How does a nanobody grip a surface that offers so little grease? The site on this bacterial MSMEG_0570 family protein combines threonine-rich helical surface with a neighboring loop, and its few nonpolar side chains lie among charged and polar ones. A binder has to cover the available carbon while giving the polar groups either a partner or access to water.

Target sequence: MPEMTFTVRWPDGRTQSCYSPSLVMHDHLVAGEDYTVAEFLTRTTTALTEASERVRAKFGMYCTSASEQMQELERAGRTLDPQSLVRVLEMNPASLPGES

Starting nanobody: EVQVVESGGGLVQPGGSLRLSCAASGFTSNYILDYIAWYRQAPGNQHERVAIINDDGYAFYPDSVKGRFTISRDNAKNTGYLQMNSLKSEDTAVYYCARWLISFSRGKLYYYWGQGTQVTVSS

Here is the predicted structure of the unmutated complex.
Amino acid sequence: MPEMTFTVRWPDGRTQSCYSPSLVMHDHLVAGEDYTVAEFLTRTTTALTEASERVRAKFGMYCTSASEQMQELERAGRTLDPQSLVRVLEMNPASLPGES
Amino acid sequence: EVQVVESGGGLVQPGGSLRLSCAASGFTSNYILDYIAWYRQAPGNQHERVAIINDDGYAFYPDSVKGRFTISRDNAKNTGYLQMNSLKSEDTAVYYCARWLISFSRGKLYYYWGQGTQVTVSS
């Protein structure tokens, strides 16, 4: 199953390299866009939950990498004002297969 | 459905204190993030957020109230509090509690608002 990474800059200036076990993150985030911390966590939780379900449906296994990434993002965001901005710096691969 | 009810408003003299409460009910316990926020609105003005706190107790304030207002929460009682000290006439407003919830299962962000409680600072 294709996997991807995405890199963000938190409102405090930290960058974080993040993982998704599915390309579904492209349905929720756009590289170069800003999101409030609350909206970013909402979108990434949705996407990682969907990605985890795709892994479980295909392989019959719980995806600990998606769960760990959700926890890392929640931990990073909890110390920040939920209305401050996160920048999505890049996504790799940069687009979904078959889109142009 | 989640319901939010504010209480504790009233008339107080400048320099006085009030403590507002924000009781919530109707929860199902499937939320990733759970913020309690306080907003205020004076006639003719837009809403101003005066405090927000997450479920771990991290709190944020604008400069207009920093050092005078303290938000806190009791998660066992599903209740938030706003302690307002050193009140000034410009703090006169209707104060609203808001609850921001991110659902675990679908990652949806929900906002629930109370009906407001009046705070009047006047000699």
């Amino acid at each position: 199953m294709p996997e991807m990474t995405f890199t963000v800059r938190w409102p405090d200036g930290r960058t974080q390299s993040c993982y998704s076990p599915s390309l579904v993150m492209h349905d929720h985030l756009v590289a170069g866009e800003d999101y409030t911390v609350a909206e970013f966590l909402t979108r990434t939780t949705t996407a990682l939950t969907e990605a985890s379900e795709r892994v479980r449906a295909k392989f019959g296994m719980y995806c600990t990498s998606a769960s760990e990434q959700m926890q890392e993002l929640e931990r990073a965001g909890r110390t920040l004002d939920p209305q401050s901005l996160v920048r999505v710096l890049e996504m790799n691969p940069a687009s979904l297969p078959g889109e142009s | 459905e989640v319901q939010v009810v504010e209480s504790g408003g009233g008339l107080v003299q400048p320099g006085g204190s009030l403590r507002l409460s924000c009781a919530a009910s109707g929860f199902t316990s499937n939320y990733i993030l759970d913020y309690i926020a306080w907003y205020r609105q004076a006639p003719g003005n837009q809403h101003e957020r005066v405090a927000i706190i997450n479920d771990d107790g991290y709190a944020f304030y604008p400069d207009s109230v920093k050092g005078r207002f303290t938000i806190s929460r009791d998660n066992a009682k599903n209740t938030g509090y706003l302690q307002m000290n050193s009140l000034k006439s410009e703090d006169t407003a209707v104060y609203y509690c808001a609850r921001w919830l991110i659902s675990f299962s679908r990652g949806k962000l929900y906002y629930y608002w109370g009906q407001g409680t009046q705070v009047t600072v006047s000699s």

Every structure and outcome here is a computed prediction, untested at the bench. Numbering runs sequentially along each chain and follows no antibody scheme. All edits are to the nanobody, whose binding loops are CDR1, CDR2 and CDR3, and each round is compared with the best design so far, the working design.

Round 1. What happens to binding with p.Tyr35Asp and p.Tyr58Phe?

Prediction: It likely falls sharply, so the starting design stays. Tyr35 in CDR1 rests against target Pro82, and Tyr58 in CDR2 against target Thr79, but the variant cannot be placed reliably. Phenylalanine only removes a hydroxyl, whereas aspartate swaps a ring for a charge beside proline. That makes position 35 the likelier culprit, though the pair doesn't prove it.

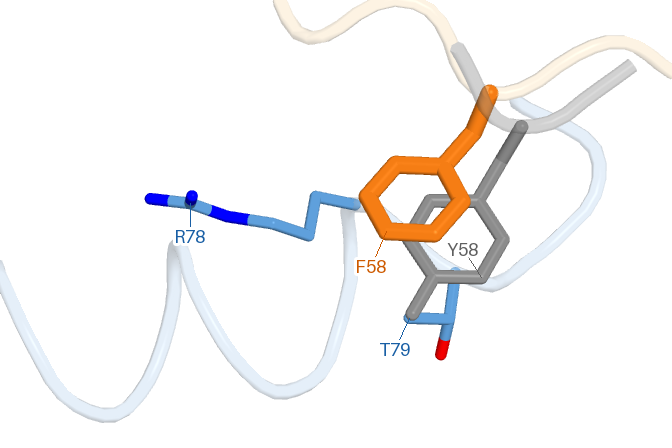
The p.Tyr58Phe edit beside target Arg78 and Thr79, with the old side chain in gray, the new one in orange and target residues in blue. Throughout, dashed lines are the polar contacts of just the one model drawn; the discussion ignores those that don't recur across predictions.

Round 2. Do p.Phe60Gln and p.Gly107Asp leave binding unchanged?

Prediction: No, binding drops steeply, and neither edit is kept. Phe60 in CDR2 lies across the target loop from Thr79 to Pro82, while Gly107 in CDR3 grazes target Thr42 and Thr46. The variant has no dependable bound structure. Losing a broad nonpolar face could hurt, as could pushing a charge toward the helix.

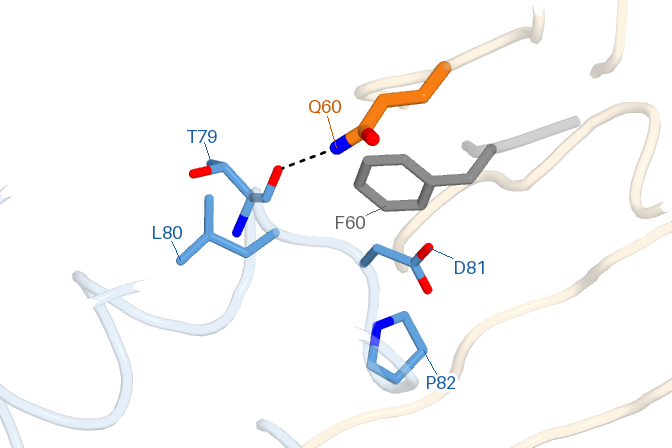
The p.Phe60Gln edit with target Thr79, Leu80, Asp81 and Pro82.

Round 3. With p.Tyr58Glu and p.Ile102Val, does the nanobody still hold onto the target as well as before?

Prediction: No, it holds on far less well, and the working design stands. Before the edits, binder Tyr58 meets target Thr79, and Ile102 in CDR3 meets target Thr42. Glutamate adds charge and valine shortens the reach, but with no trustworthy placement for the variant, the contacts can't say which matters.

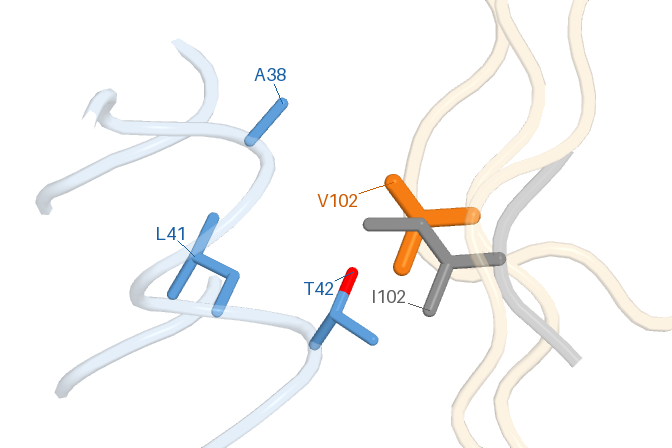
The p.Ile102Val edit with target Ala38, Leu41 and Thr42.

Round 4. Is the variant with p.Tyr35Phe and p.Leu109Tyr predicted to bind more strongly?

Prediction: No, it appears to bind more weakly and is set aside. Binder Phe35 still sits against target Pro82. In CDR3, Tyr109 presses on target Glu39 and Thr42, which leucine only brushed. These contacts don't explain the loss; the missing hydroxyl at 35 or the extra bulk at 109 may be responsible.

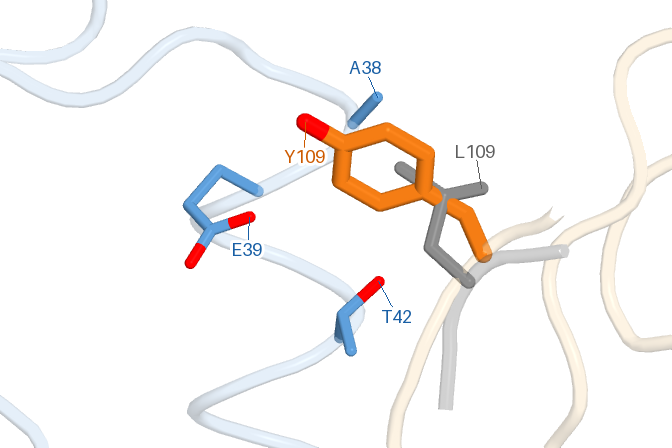
The p.Leu109Tyr edit with target Ala38, Glu39 and Thr42.

Round 5. Would you keep the variant with p.Phe104Leu and p.Gly107Pro, or drop it?

Prediction: Keep it; binding improves, and this becomes the working design. In CDR3, Pro107 settles against target Thr45 and Thr46, on a helix that glycine hardly reached. Binder Phe104 skimmed target Thr45 and Thr49, while Leu104 finds no consistent partner, and binder Ile102 loses its contact with target Thr42. Proline plausibly adds nonpolar surface and stiffens the loop, though the gain belongs to the pair.

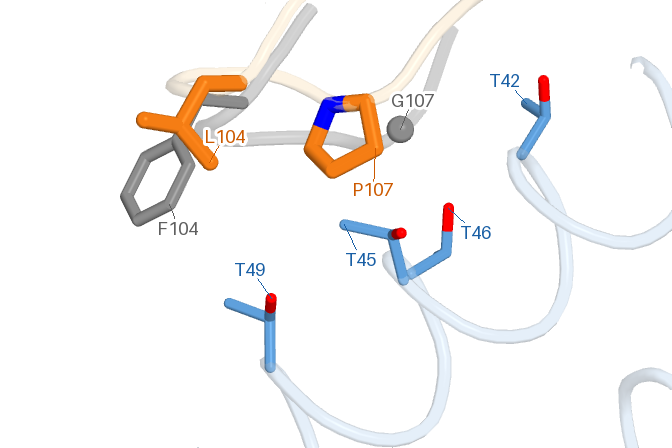
The p.Gly107Pro and p.Phe104Leu edits with target Thr42, Thr45, Thr46 and Thr49.

Round 6. What happens to binding with p.Ile32Asn and p.Leu109Thr?

Prediction: It likely goes up, and both edits carry forward. In CDR1, Asn32 gives up isoleucine's contact with target Thr45 but keeps the backbone hydrogen bond to target Arg78. Binder Thr109, like leucine, only grazes target Ala38 and Thr42.

Elsewhere, binder Leu104 now nestles against target Leu41, Thr45 and Glu74, while binder Asp56 stops packing against target Arg78 but retains their salt bridge. Perhaps the two edits give CDR3 room to settle onto the helices.

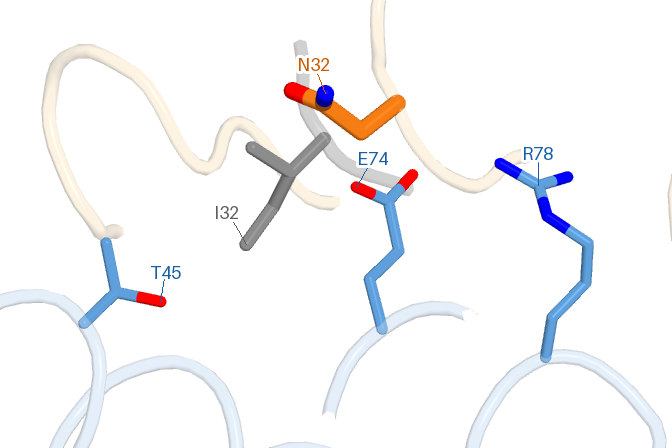
The p.Ile32Asn edit with target Thr45, Glu74 and Arg78.

Round 7. Do p.Leu33Val and p.Tyr35Pro leave binding unchanged?

Prediction: No, binding falls a long way, and both are discarded. In CDR1, Leu33 leans on target Arg78 and Tyr35 on target Pro82; after the edits, no convincing complex emerges. Both replacements are shorter, and proline also removes a backbone hydrogen bond donor, so lost reach and a distorted backbone are both plausible causes.

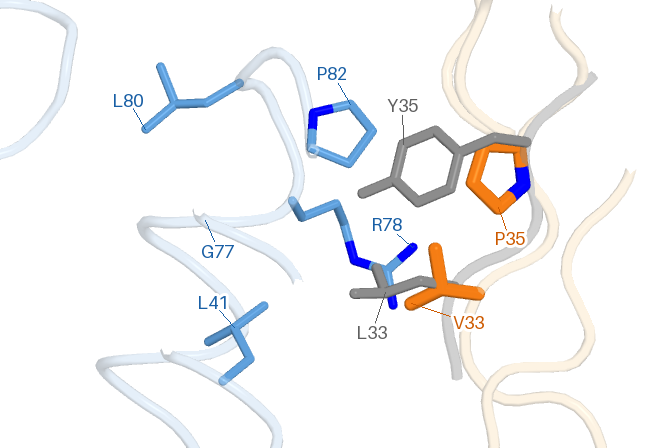
The p.Tyr35Pro and p.Leu33Val edits, overlaid on the earlier design's pose, with target Leu41, Arg78, Leu80 and Pro82.

Round 8. With p.Ile52Lys and p.Pro107Ser, does the nanobody hold on as well as before?

Prediction: No, its hold is much weaker, so the pair is dropped. Ile52 in CDR2 touches target Pro82, and binder Pro107 lies against target Thr42 and Thr45. The variant's position is uncertain. Lysine may put a charge where water is scarce, and serine may loosen CDR3.

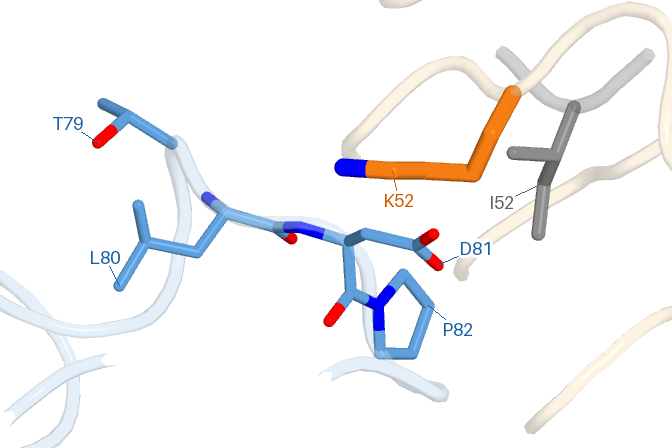
The p.Ile52Lys edit with target Thr79, Leu80, Asp81 and Pro82.

Round 9. Is the p.Asp56Glu variant predicted to bind more strongly?

Prediction: No, it appears comparable, and Asp56 stays. This CDR2 residue forms a salt bridge with target Arg78. Glutamate, one carbon longer, preserves the bridge and also packs against the arginine, but the added contact brings no evident benefit.

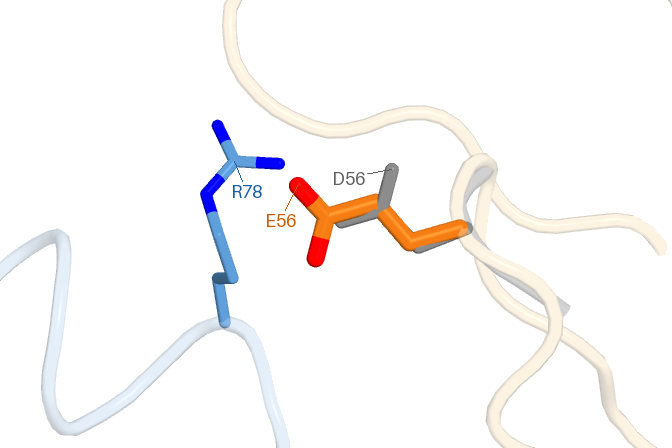
The p.Asp56Glu edit with target Arg78.

Round 10. Would you keep or drop the variant with p.Asp56Gly and p.Tyr58Phe?

Prediction: Either way; binding hardly shifts, and the working design is left alone. Binder Gly56 loses the salt bridge to target Arg78, while Phe58 covers target Thr79 as tyrosine did. Both the bridge and the hydroxyl look dispensable. Exposed salt bridges often contribute little, because water serves the separated charges nearly as well.

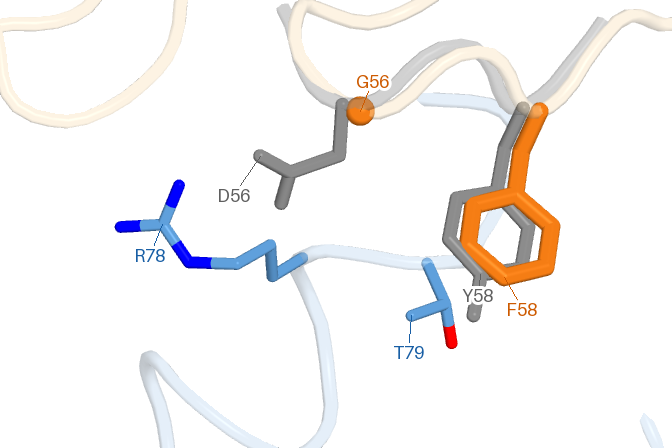
The p.Tyr58Phe and p.Asp56Gly edits with target Arg78 and Thr79.

Round 11. What happens to binding in the p.Tyr58Leu variant?

Prediction: It likely stays put, and Tyr58 remains. Leucine takes over the contact with target Thr79, which suggests that nonpolar surface is enough here, with or without an aromatic ring.

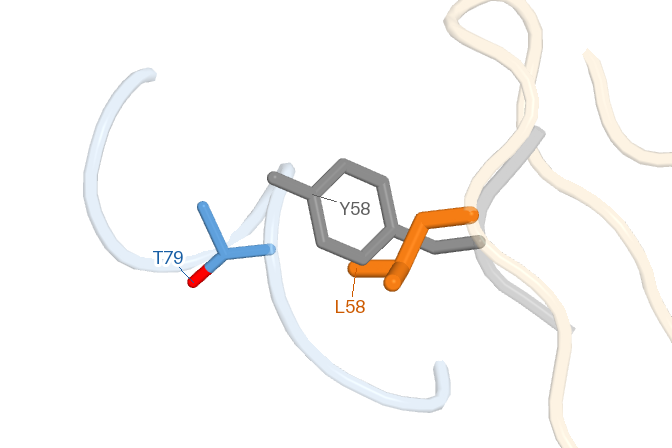
The p.Tyr58Leu edit with target Thr79.

Round 12. Do p.Asn32Arg and p.Asn54Gln leave binding unchanged?

Prediction: No, binding declines severely, and both asparagines stay. Binder Asn32 makes a backbone hydrogen bond to target Arg78, and Asn54 in CDR2 bonds to that arginine's backbone. The variant yields no reliable arrangement. A new arginine might repel the target's, and the longer glutamine might overshoot a bond that needs precise spacing.

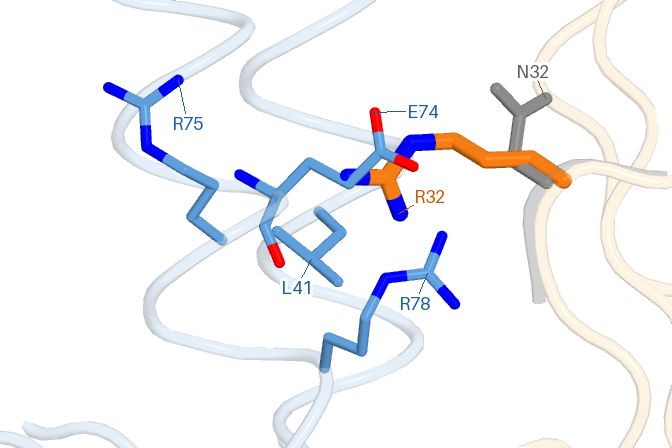
The p.Asn32Arg edit, overlaid on the earlier design's pose, with target Leu41, Glu74, Arg75 and Arg78.

Round 13. Does the p.Trp100Ile variant still hold onto the target as well as before?

Prediction: Yes, and even better, so Ile100 joins the working design. Trp100 in CDR3 pressed against target Gln83, which isoleucine scarcely reaches, and binder Asp56 loses its salt bridge to target Arg78. The contacts don't account for the gain. One possibility is that a smaller side chain lets the surrounding interface fit more comfortably.

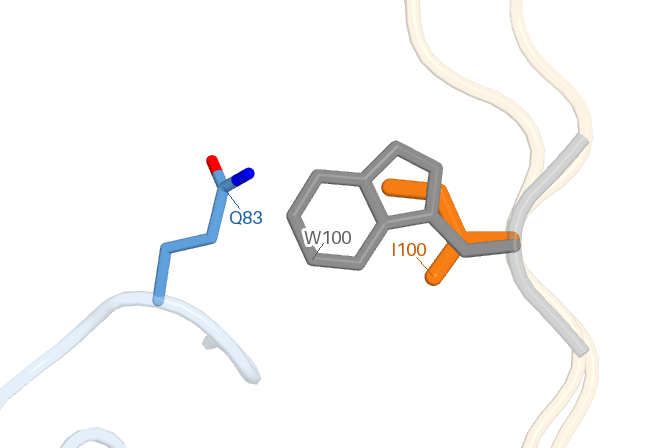
The p.Trp100Ile edit with target Gln83.

Round 14. Is the variant with p.Leu104Asn and p.Pro107Ser predicted to bind more strongly?

Prediction: No, it appears to bind far more weakly and is rejected. Binder Leu104 spans target Leu41, Thr45 and Glu74, whereas asparagine reaches only Thr45. Binder Pro107 covers target Thr42, Thr45 and Thr46, whereas serine holds only Thr46, adding a hydrogen bond there. The backbone bond from binder Asn32 to target Arg78 also disappears. The new polar contact seems poor compensation for so much lost packing.

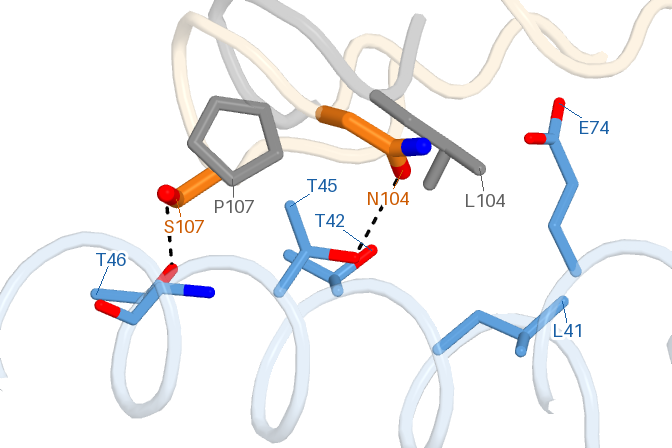
The p.Pro107Ser and p.Leu104Asn edits with target Leu41, Thr42, Thr45, Thr46 and Glu74.

Round 15. Would you keep or drop the variant with p.Tyr35Glu and p.Tyr111Gln?

Prediction: Drop it; binding suffers badly. Binder Tyr35 rests on target Pro82, while Tyr111 in CDR3 merely brushes target Gln83. The variant cannot be positioned with confidence. As in round 1, an acid replaces the ring beside proline, a likely mismatch, but again a second edit clouds the cause.

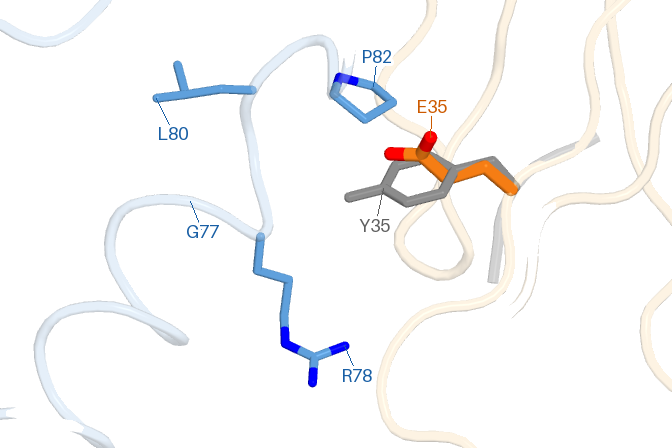
The p.Tyr35Glu edit, overlaid on the earlier design's pose, with target Gly77, Arg78, Leu80 and Pro82.

Round 16. What happens to binding with p.Phe60Ile and p.Ser105Gly?

Prediction: It likely goes down, and neither is adopted. Binder Phe60 contacts target Leu80 and Asp81, but isoleucine retains only Asp81. Position 105 in CDR3 has no lasting target contact before or after. Reduced coverage of the target loop is a reasonable explanation, although glycine could also make CDR3 floppier.

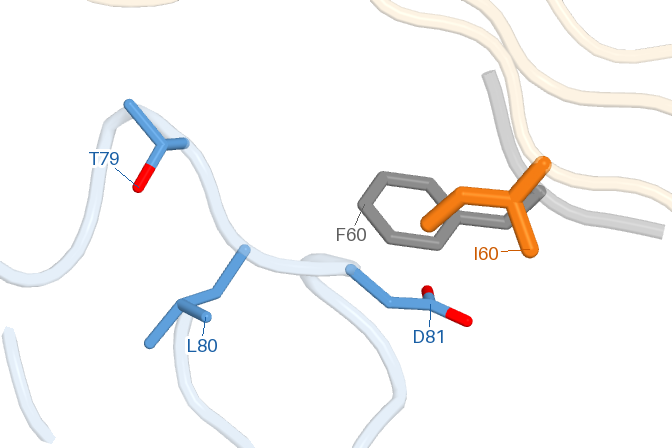
The p.Phe60Ile edit with target Thr79, Leu80 and Asp81.

Round 17. Do p.Phe60Leu and p.Leu104Gln leave binding unchanged?

Prediction: No, binding plunges, and the working design stands. The edits replace the ring against target Leu80 and Asp81 and put a polar amide where binder Leu104 met target Leu41, Thr45 and Glu74. No credible complex results, possibly because the grips on the loop and on the helices are disturbed together.

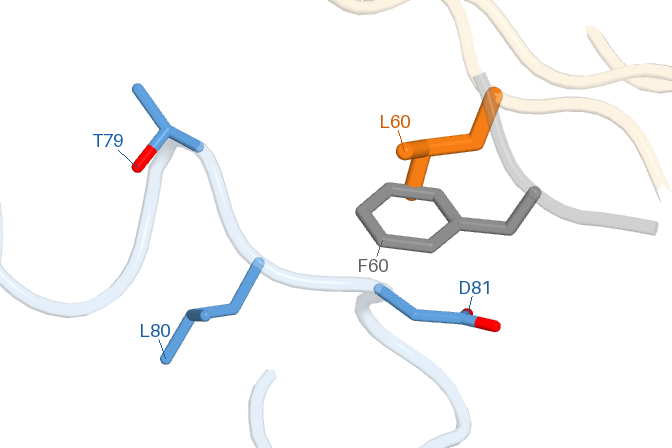
The p.Phe60Leu edit with target Thr79, Leu80 and Asp81.

Round 18. With p.Tyr35Trp and p.Pro107Leu, does the nanobody hold on as well as before?

Prediction: No, it holds on much less well, and both edits are dropped. Binder Trp35 extends beyond target Pro82 to Thr79 and Leu80, while Leu107 keeps target Thr45 and Thr46 but loses Thr42. Binder Leu104 picks up that threonine, and binder Asp56 regains its salt bridge to target Arg78. The contacts alone don't explain the loss; crowding by tryptophan or the absence of proline's rigidity might.

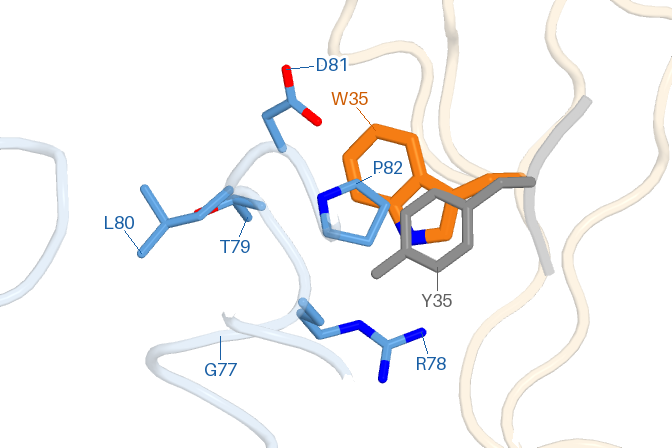
The p.Tyr35Trp edit with the target stretch from Gly77 to Pro82.

The best design overall comes from round 13 and carries p.Ile32Asn, p.Trp100Ile, p.Phe104Leu, p.Gly107Pro and p.Leu109Thr. It is predicted to bind far better than the start, with a confidently modelled interface.

Final nanobody: EVQVVESGGGLVQPGGSLRLSCAASGFTSNYNLDYIAWYRQAPGNQHERVAIINDDGYAFYPDSVKGRFTISRDNAKNTGYLQMNSLKSEDTAVYYCARILISLSRPKTYYYWGQGTQVTVSS

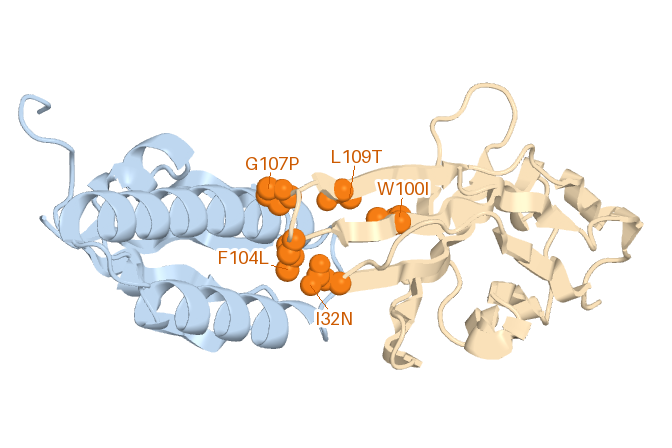
The whole final complex, with the target in pale blue, the binder in pale orange and side chains that differ from the start as orange spheres.

So what does this target want? On its helices, the predictions favor compact nonpolar side chains from CDR3: Leu104 against target Leu41, Thr45 and Glu74, Pro107 across target Thr42, Thr45 and Thr46, and Ile102 on target Ala38. Nearby, they prefer isoleucine to tryptophan at binder position 100, and favor Asn32 and Thr109 as a pair.

On the target loop, they favor binder Tyr35 and a nonpolar Ile52 around target Pro82, with the aromatic Phe60 over target Leu80 and Asp81. The nanobody's framework supplies polar partners that no round tests: Arg49 forms a salt bridge with target Asp81, and both Arg49 and Tyr39 hydrogen bond to target Gln83. Target Arg78 is held by backbone-mediated hydrogen bonds with binder Asn32 and Asn54, packing from Leu33 and a salt bridge from Asp55. Binder position 56 appears not to need its charge, and 58 accepts tyrosine, phenylalanine or leucine.

The predictions disfavor variants that put charged or small polar residues at binder positions 35, 52 or 107, amides at 60 or 104, or aliphatic residues in place of Phe60, although all that evidence comes from paired edits. Extra bulk is no shortcut either: on this surface, a modelled interface can gain contacts and still fare worse.